# Nanobody replacements against an NfeD-like C-terminal domain

The target is an NfeD-like C-terminal domain-containing protein, possibly represented here by a single domain. The site combines a largely hydrophobic strand surface with a neighbouring loop that carries both acidic and basic side chains.

Target sequence: MSEQTPVGRTGLVTTTIPVGGMGEVRVAIAGGTSTYGAYGVDRTVPVPTGTRVGVVELFPPRTIVVAPVDLTPRD

Starting nanobody: QVQLQESGGGLVQPGGSLRLSCAASGFTFSSTLMRWYRQAPGEEREFVAFINSGGSISNYADSVKGRFTISRDNGKNTLYLQMNSLKPEDTAVYFCVADMSVDDESWGQGTQVTVSS

Computed backbone of the complex, before any changes:
Amino acid sequence: MSEQTPVGRTGLVTTTIPVGGMGEVRVAIAGGTSTYGAYGVDRTVPVPTGTRVGVVELFPPRTIVVAPVDLTPRD
Amino acid sequence: QVQLQESGGGLVQPGGSLRLSCAASGFTFSSTLMRWYRQAPGEEREFVAFINSGGSISNYADSVKGRFTISRDNGKNTLYLQMNSLKPEDTAVYFCVADMSVDDESWGQGTQVTVSS
């Protein structure tokens, strides 16, 4: 039932996500931070280091799909 | 083998609506993030929308936001794109895309949408 999932959390790109490839995103989880390998929902654009992102999917064990804050659901 | 079959495209007047469907097989659809892309002649493929595996998180390119709605039915292994208030600039081949991993995405053959009077 309850899981400590990164999905739905925000994070910070710590290694640029290149076009068509993976970078790294740091997510605050479980009272600390965890770093995930990450790629963007739009693989045709890069996501530079320092971009704030939302986590939209987890591919176990530690790969996530992210979207810049503008592409995540808004209130 | 992974198969994605889009349908529902066609010719429509400006201001009209279409609903695209994408029937999926050969993978675990309910665990897979899905996307729509489109491509107009002579242009690069353009992101349209995504929806995560559970349907809880979705969003759109600015050019379609408020007019298009992405949805999925995991019981039927089907992805949808409801397209309202269509404009000539929406004319394109629309592709259903399954996000298998960073190095493995699967594309459908596409369905043509033409918005013209």

Structures and binding outcomes alike come from prediction, and none is measured. Numbering is sequential along each chain, with no antibody scheme applied.

Initially, the nanobody's CDR1 and CDR2 loops meet the target strand at V56 and E57, framework residues meet the target loop at D42, and CDR3 lies against target Y39, R43 and F59. Every replacement is in the nanobody. Each variant is built on, and compared with, the incumbent, the best design so far.

## N to L at position 52

N52, in CDR2, hydrogen-bonds to the backbone of target V56. With leucine in its place, predicted affinity falls sharply.

The variant has no reliable pose, so its contacts cannot be read. Leucine is similar in size but has no amide, which suggests that the hydrogen bond helps position CDR2.

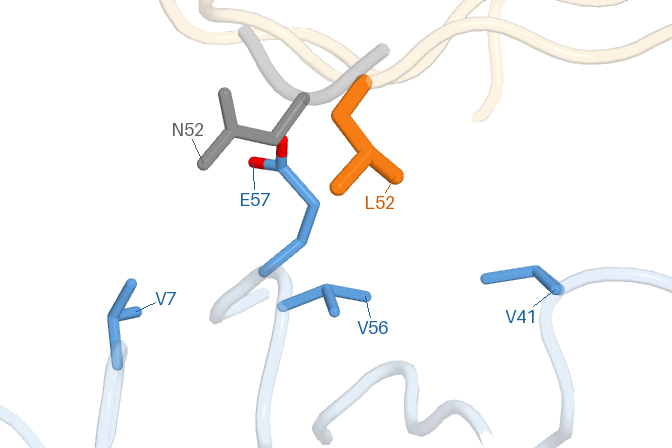
N to L at position 52 beside target V7, V41, V56 and E57, with the old side chain gray, the new one orange and target residues blue. In every panel, a dashed line is a polar contact in that particular model; some don't hold up in repeat predictions, and the text doesn't count them.

## N to F at position 52, S to T at position 101, V to P at position 102

Alongside N52's bond to target V56, this variant alters two CDR3 residues. S101 and V102 both hydrogen-bond to target R43 through their backbones, and V102 also rests against target M22 and Y39. The result is a large predicted loss.

Again the placement is uncertain. Losing the amide at 52 is a plausible cause, but the three replacements cannot be separated here.

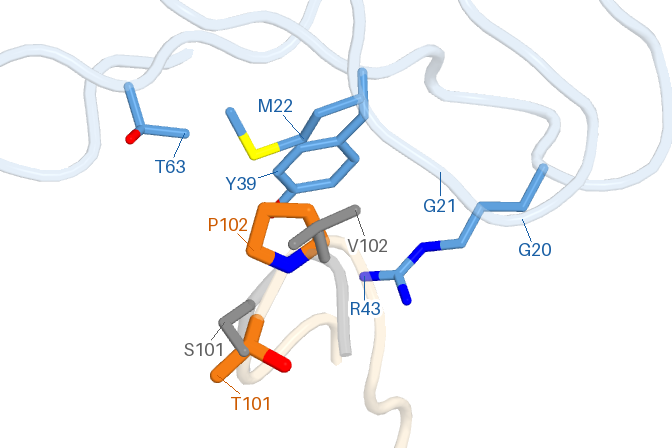
S to T at position 101 and V to P at position 102, overlaid on the earlier design's pose, with target M22, Y39, R43 and T63.

## D to S at position 103

D103, in CDR3, only grazes target R43. The serine variant ranks about level with the incumbent and is not kept.

Serine makes the same faint contact, so the negative charge here appears to contribute little.

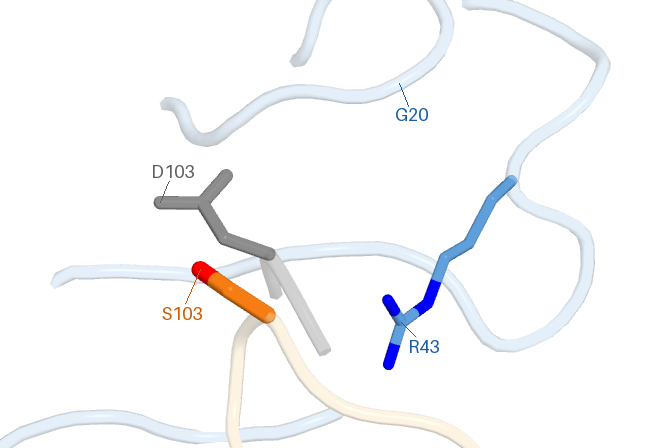
D to S at position 103, with target G20 and R43.

## S to T at position 58

S58, in CDR2, just brushes target P73. Threonine proves inferior by the score.

No dependable pose emerges, and such a marginal original contact does not explain the loss.

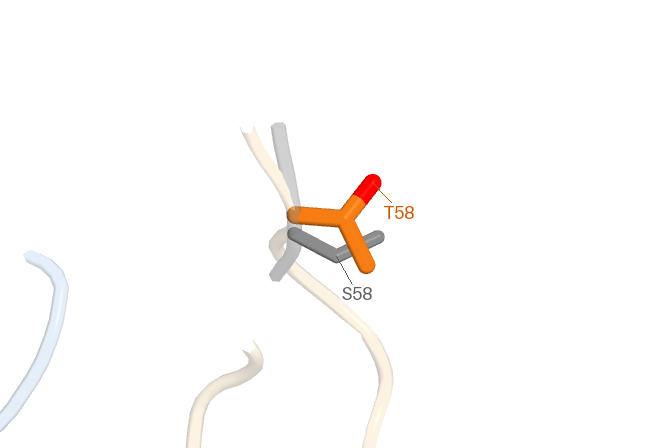
S to T at position 58, with no target residue near enough to draw.

## S to V at position 53

S53, in CDR2, hydrogen-bonds to target E57 through both backbone and side chain. On changing it to valine, predicted affinity falls.

The complex cannot be modelled with confidence. Valine puts a branched, nonpolar group where a small hydroxyl meets a carboxylate, so either its shape or its chemistry could be responsible.

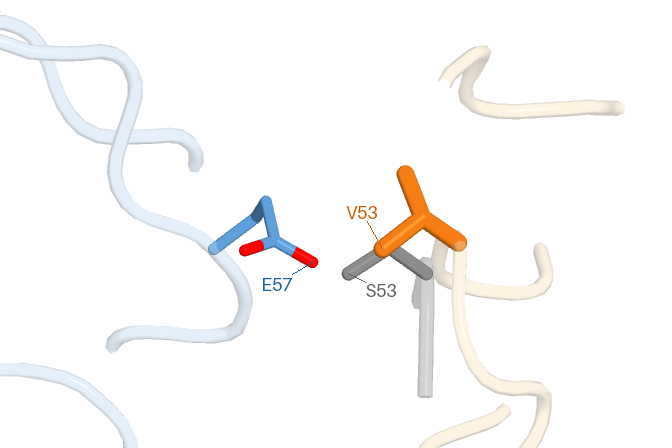
S to V at position 53, beside target E57.

## D to E at position 104

D104, in CDR3, has no lasting contact with the target. Lengthening it to glutamate leaves predicted affinity essentially unchanged, and the incumbent stays.

E104 just reaches target R43, and nanobody V102 picks up packing against target F59, but neither brings an evident benefit.

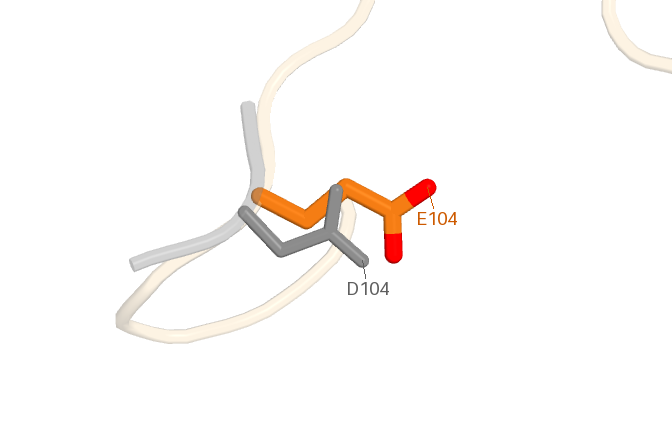
D to E at position 104, with no target residue within drawing range.

## S to L at position 58

Leucine now replaces the serine that brushes target P73. The variant ranks much the same as the incumbent and is set aside.

L58 makes no steady target contact. Since this larger residue is tolerated, bulk alone cannot explain the threonine result. Threonine's branching next to the backbone may disturb the local conformation, though that is conjecture.

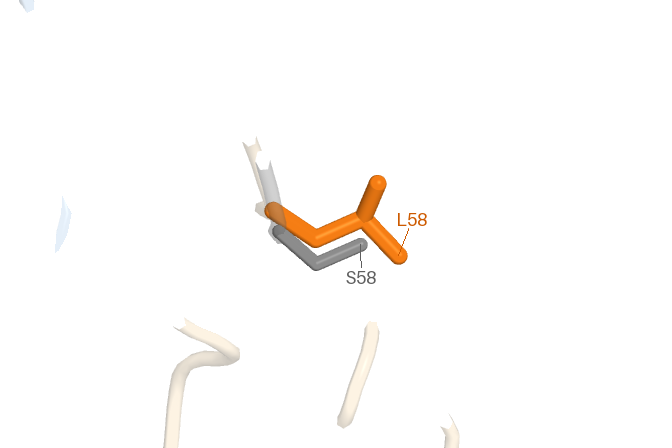
S to L at position 58, with no target residue close by.

## V to P at position 102

This time V102, which packs against target M22 and Y39 and bonds to R43, changes alone. There is no clear predicted gain or loss, and valine stays.

Proline, which has no backbone NH, loses the hydrogen bond and packs against target Y39, F59 and T63. Nanobody D99 loses its contacts with Y39 and F59, so the changes may roughly cancel. Proline alone therefore does not account for the earlier triple variant's loss.

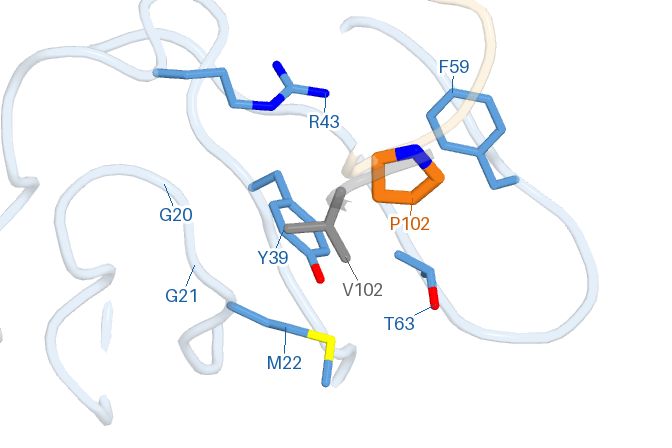
V to P at position 102, among target M22, Y39, R43, F59 and T63.

## D to Y at position 99

D99, in CDR3, forms a salt bridge with target R43, hydrogen-bonds to Y39 and packs against Y39 and F59. With tyrosine, predicted affinity rises sharply, and this variant becomes the incumbent.

Y99 packs against target V41, R43, F59 and V65, and hydrogen-bonds to R43 and the backbone of G40. Nearby, nanobody V102 trades target M22 for F59, and L33 loses target V65. A broad ring probably suits these largely hydrophobic surroundings better than a short carboxylate, enough to outweigh the salt bridge.

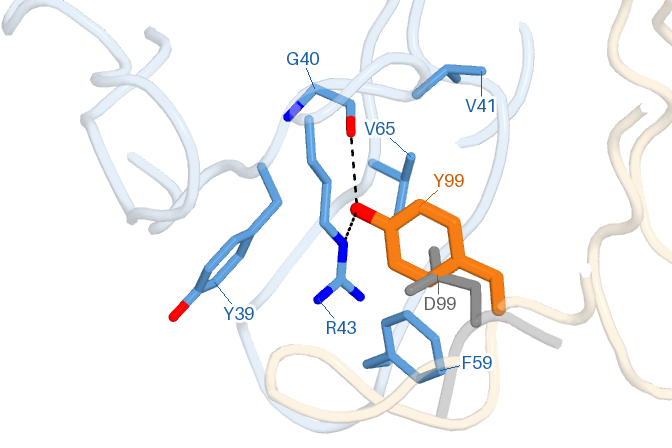
D to Y at position 99, surrounded by target Y39, G40, V41, R43, F59 and V65.

## S to L at position 58, with Y99 in place

In the new incumbent, S58 has no persistent target contact. Leucine is neither superior nor inferior by the score, and is not retained.

It too stays clear of the target, while nanobody L33 shifts its packing from target E57 to V65. Position 58 seems to lie outside the working interface.

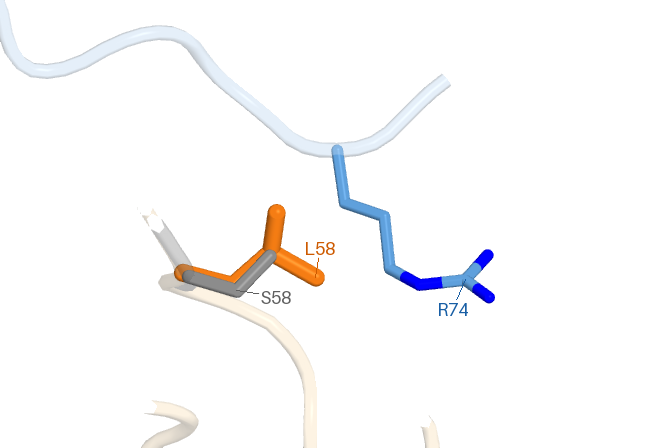
S to L at position 58 in the Y99 design, with target R74.

## L to H at position 33, R to Q at position 35, Y to M at position 99

In CDR1, L33 packs against target V56 and E57, while R35 packs against V41 and bonds to its backbone, close to the like-charged R43. Y99 spans target V41, R43, F59 and V65. With all three replaced, the modelled interface deteriorates badly.

H33 lies against target E57 and F59, Q35 keeps the backbone bond, and M99 packs only against R43. Nanobody Y37 also leaves target D42 for the backbone of V41 and R43. Reduced hydrophobic packing is a likely cause, but no single replacement can be blamed.

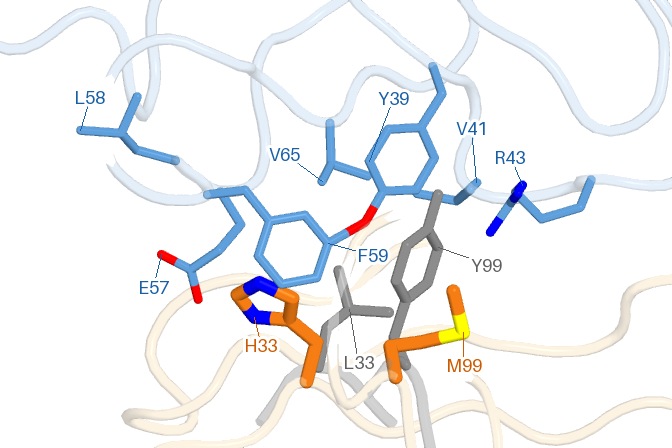
L to H at position 33 and Y to M at position 99, with target Y39, V41, R43, E57, F59 and V65.

## Y to L at position 99

Now only Y99 changes, with its broad packing and its bonds to target G40 and R43. The leucine variant ranks lower.

L99 packs against target F59 alone. Nanobody S101 also loses its bond to target R43, and F47 its contact with target V41. Hydrophobicity is apparently not enough, as leucine lacks the ring's reach and flat surface.

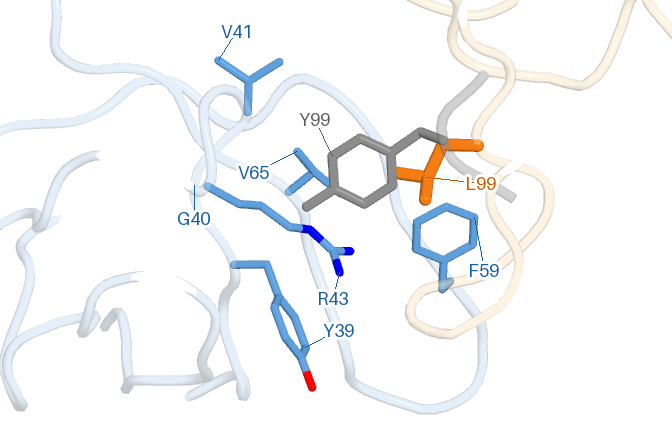
Y to L at position 99, with target Y39, G40, V41, R43, F59 and V65.

## S to T at position 53

Threonine adds a methyl group to the serine that hydrogen-bonds to target E57. Predicted affinity falls steeply.

No trustworthy pose is found, even though the hydroxyl remains. Threonine and valine both branch next to the backbone, so their shared loss suggests that this position has little room for that shape.

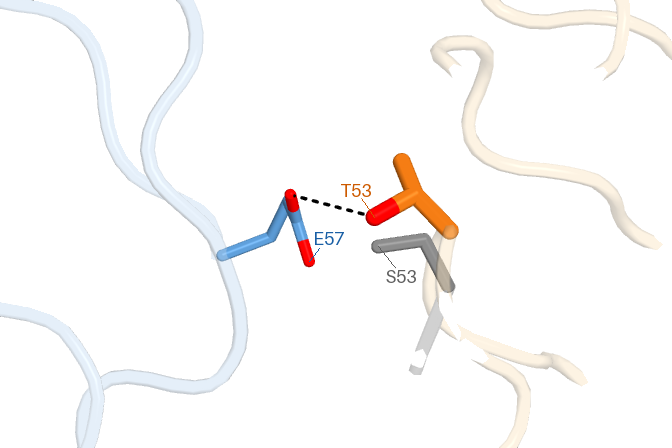
S to T at position 53, next to target E57.

## S to K at position 101

S101 bonds to target R43 through its backbone. With lysine, the ranking hardly moves, and the incumbent stands.

K101 lies against target F59 and T63. Nanobody M100 takes over the backbone bond to R43, while V102 loses its packing on target Y39 and F59. CDR3 seems able to swap one set of contacts for a comparable one.

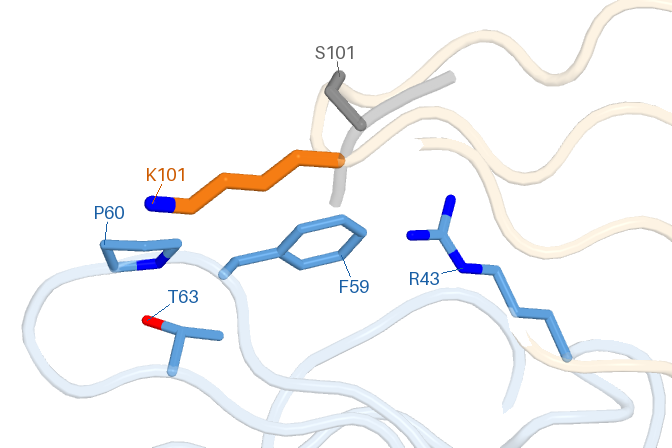
S to K at position 101, with target R43, F59, P60 and T63.

## F to Y at position 50, M to I at position 100, D to E at position 103

F50, in CDR2, covers target V41, V56 and A67. In CDR3, M100 grazes target F59, and D103 grazes Y39 and R43. Together the replacements give a predicted gain, and all three pass into the new incumbent.

Y50 covers the same residues, I100 still only grazes F59, and E103 only brushes R43. Nanobody L33 regains target V65, while F47 loses target V41. These small shifts neither explain the gain nor show which replacement supplies it.

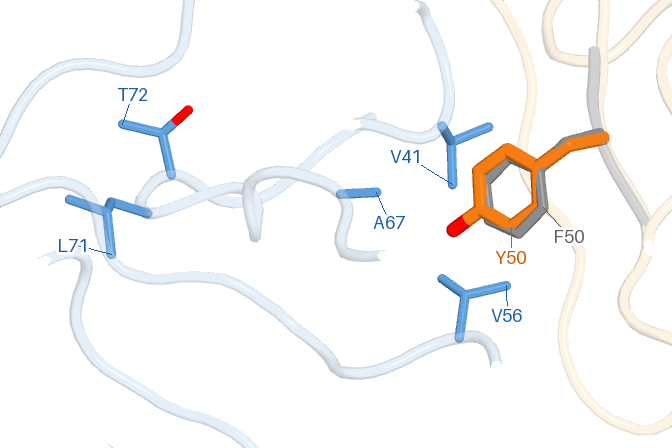
F to Y at position 50, with target V41, V56, A67, L71 and T72.

## E to D at position 105

In the incumbent, E105 of CDR3 makes only slight contact with target R43, although it forms a salt bridge there in the starting design. With aspartate the modelled interface improves, and the variant becomes the incumbent.

D105 packs against R43 and restores the salt bridge. Nanobody E103 also gains packing and a hydrogen bond with target Y39. The charge is unchanged, so the shorter side chain probably places its carboxylate better and may help the loop settle.

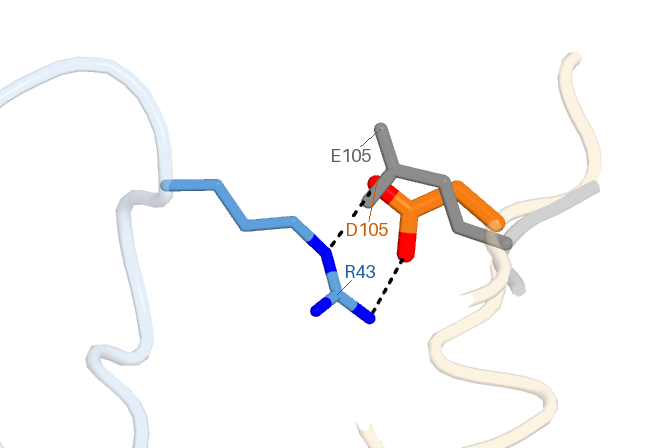
E to D at position 105, beside target R43.

## Y to F at position 99

Phenylalanine removes the hydroxyl from Y99, which bonds to target G40 and R43 and packs against V41, R43, F59 and V65. Predicted affinity holds about steady, and tyrosine stays.

F99 loses the hydrogen bonds and the V41 contact but still packs against R43, F59 and V65. Taken with the aspartate and leucine results, this suggests that the aromatic ring provides most of the benefit.

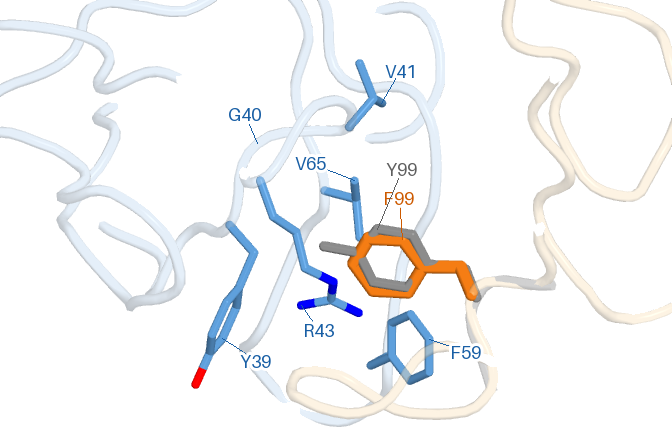
Y to F at position 99, with target Y39, G40, V41, R43, F59 and V65.

## I to L at position 100

I100 has only a glancing contact with target F59. The leucine variant ranks on a par with the incumbent and is not adopted.

L100 is just as peripheral, which probably leaves the target little to distinguish between the two isomers.

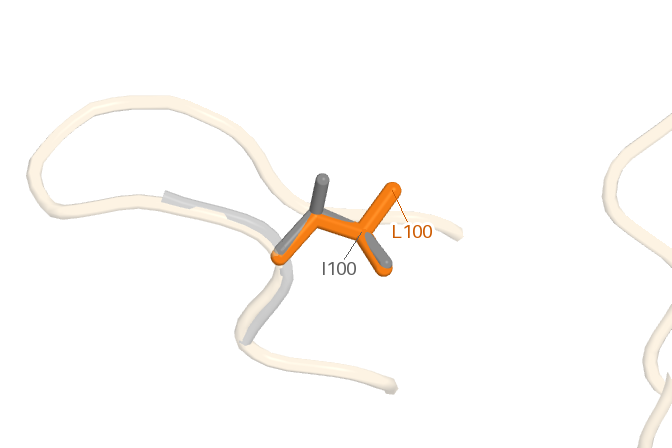
I to L at position 100, with no target residue near enough to show.

## What the predictions favor

The best design carries D to Y at position 99, F to Y at position 50, M to I at position 100, D to E at position 103 and E to D at position 105. It ranks far higher than the start, and its interface is modelled with confidence.

Final nanobody: QVQLQESGGGLVQPGGSLRLSCAASGFTFSSTLMRWYRQAPGEEREFVAYINSGGSISNYADSVKGRFTISRDNGKNTLYLQMNSLKPEDTAVYFCVAYISVEDDSWGQGTQVTVSS

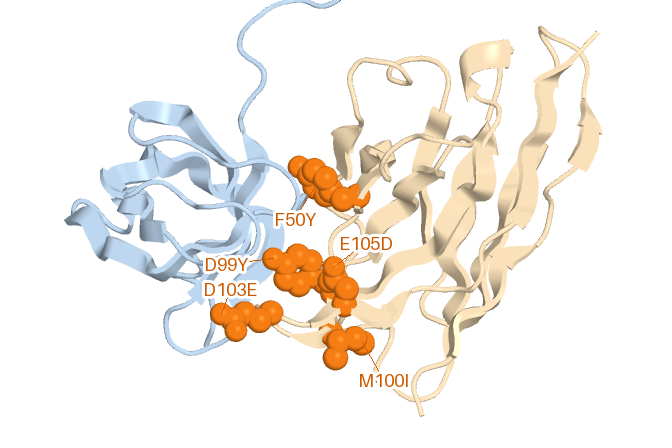
The whole final complex, with the target pale blue, the nanobody pale orange and side chains that differ from the start as orange spheres.

Above all, the predictions favor an aromatic ring at nanobody position 99, against target R43, F59 and V65. Tyrosine and phenylalanine serve about equally. They also favor a short acidic side chain at 105, paired with target R43. In CDR2 they favor asparagine at 52 and a small, unbranched serine at 53, which hydrogen-bond to the target's V56 backbone and E57 respectively.

Around these, nanobody L33, Y50 and I57 cover the hydrophobic surface at target V56, R35 bonds to the V41 backbone, and Y37 and F47 meet D42. Their individual contributions are not isolated. Positions 100 to 104 each tolerate the single replacements tried.

The predictions disfavor aspartate or leucine at 99, a hydrophobic residue at 52, valine or threonine at 53, threonine at 58, and the combination of H33, Q35 and M99.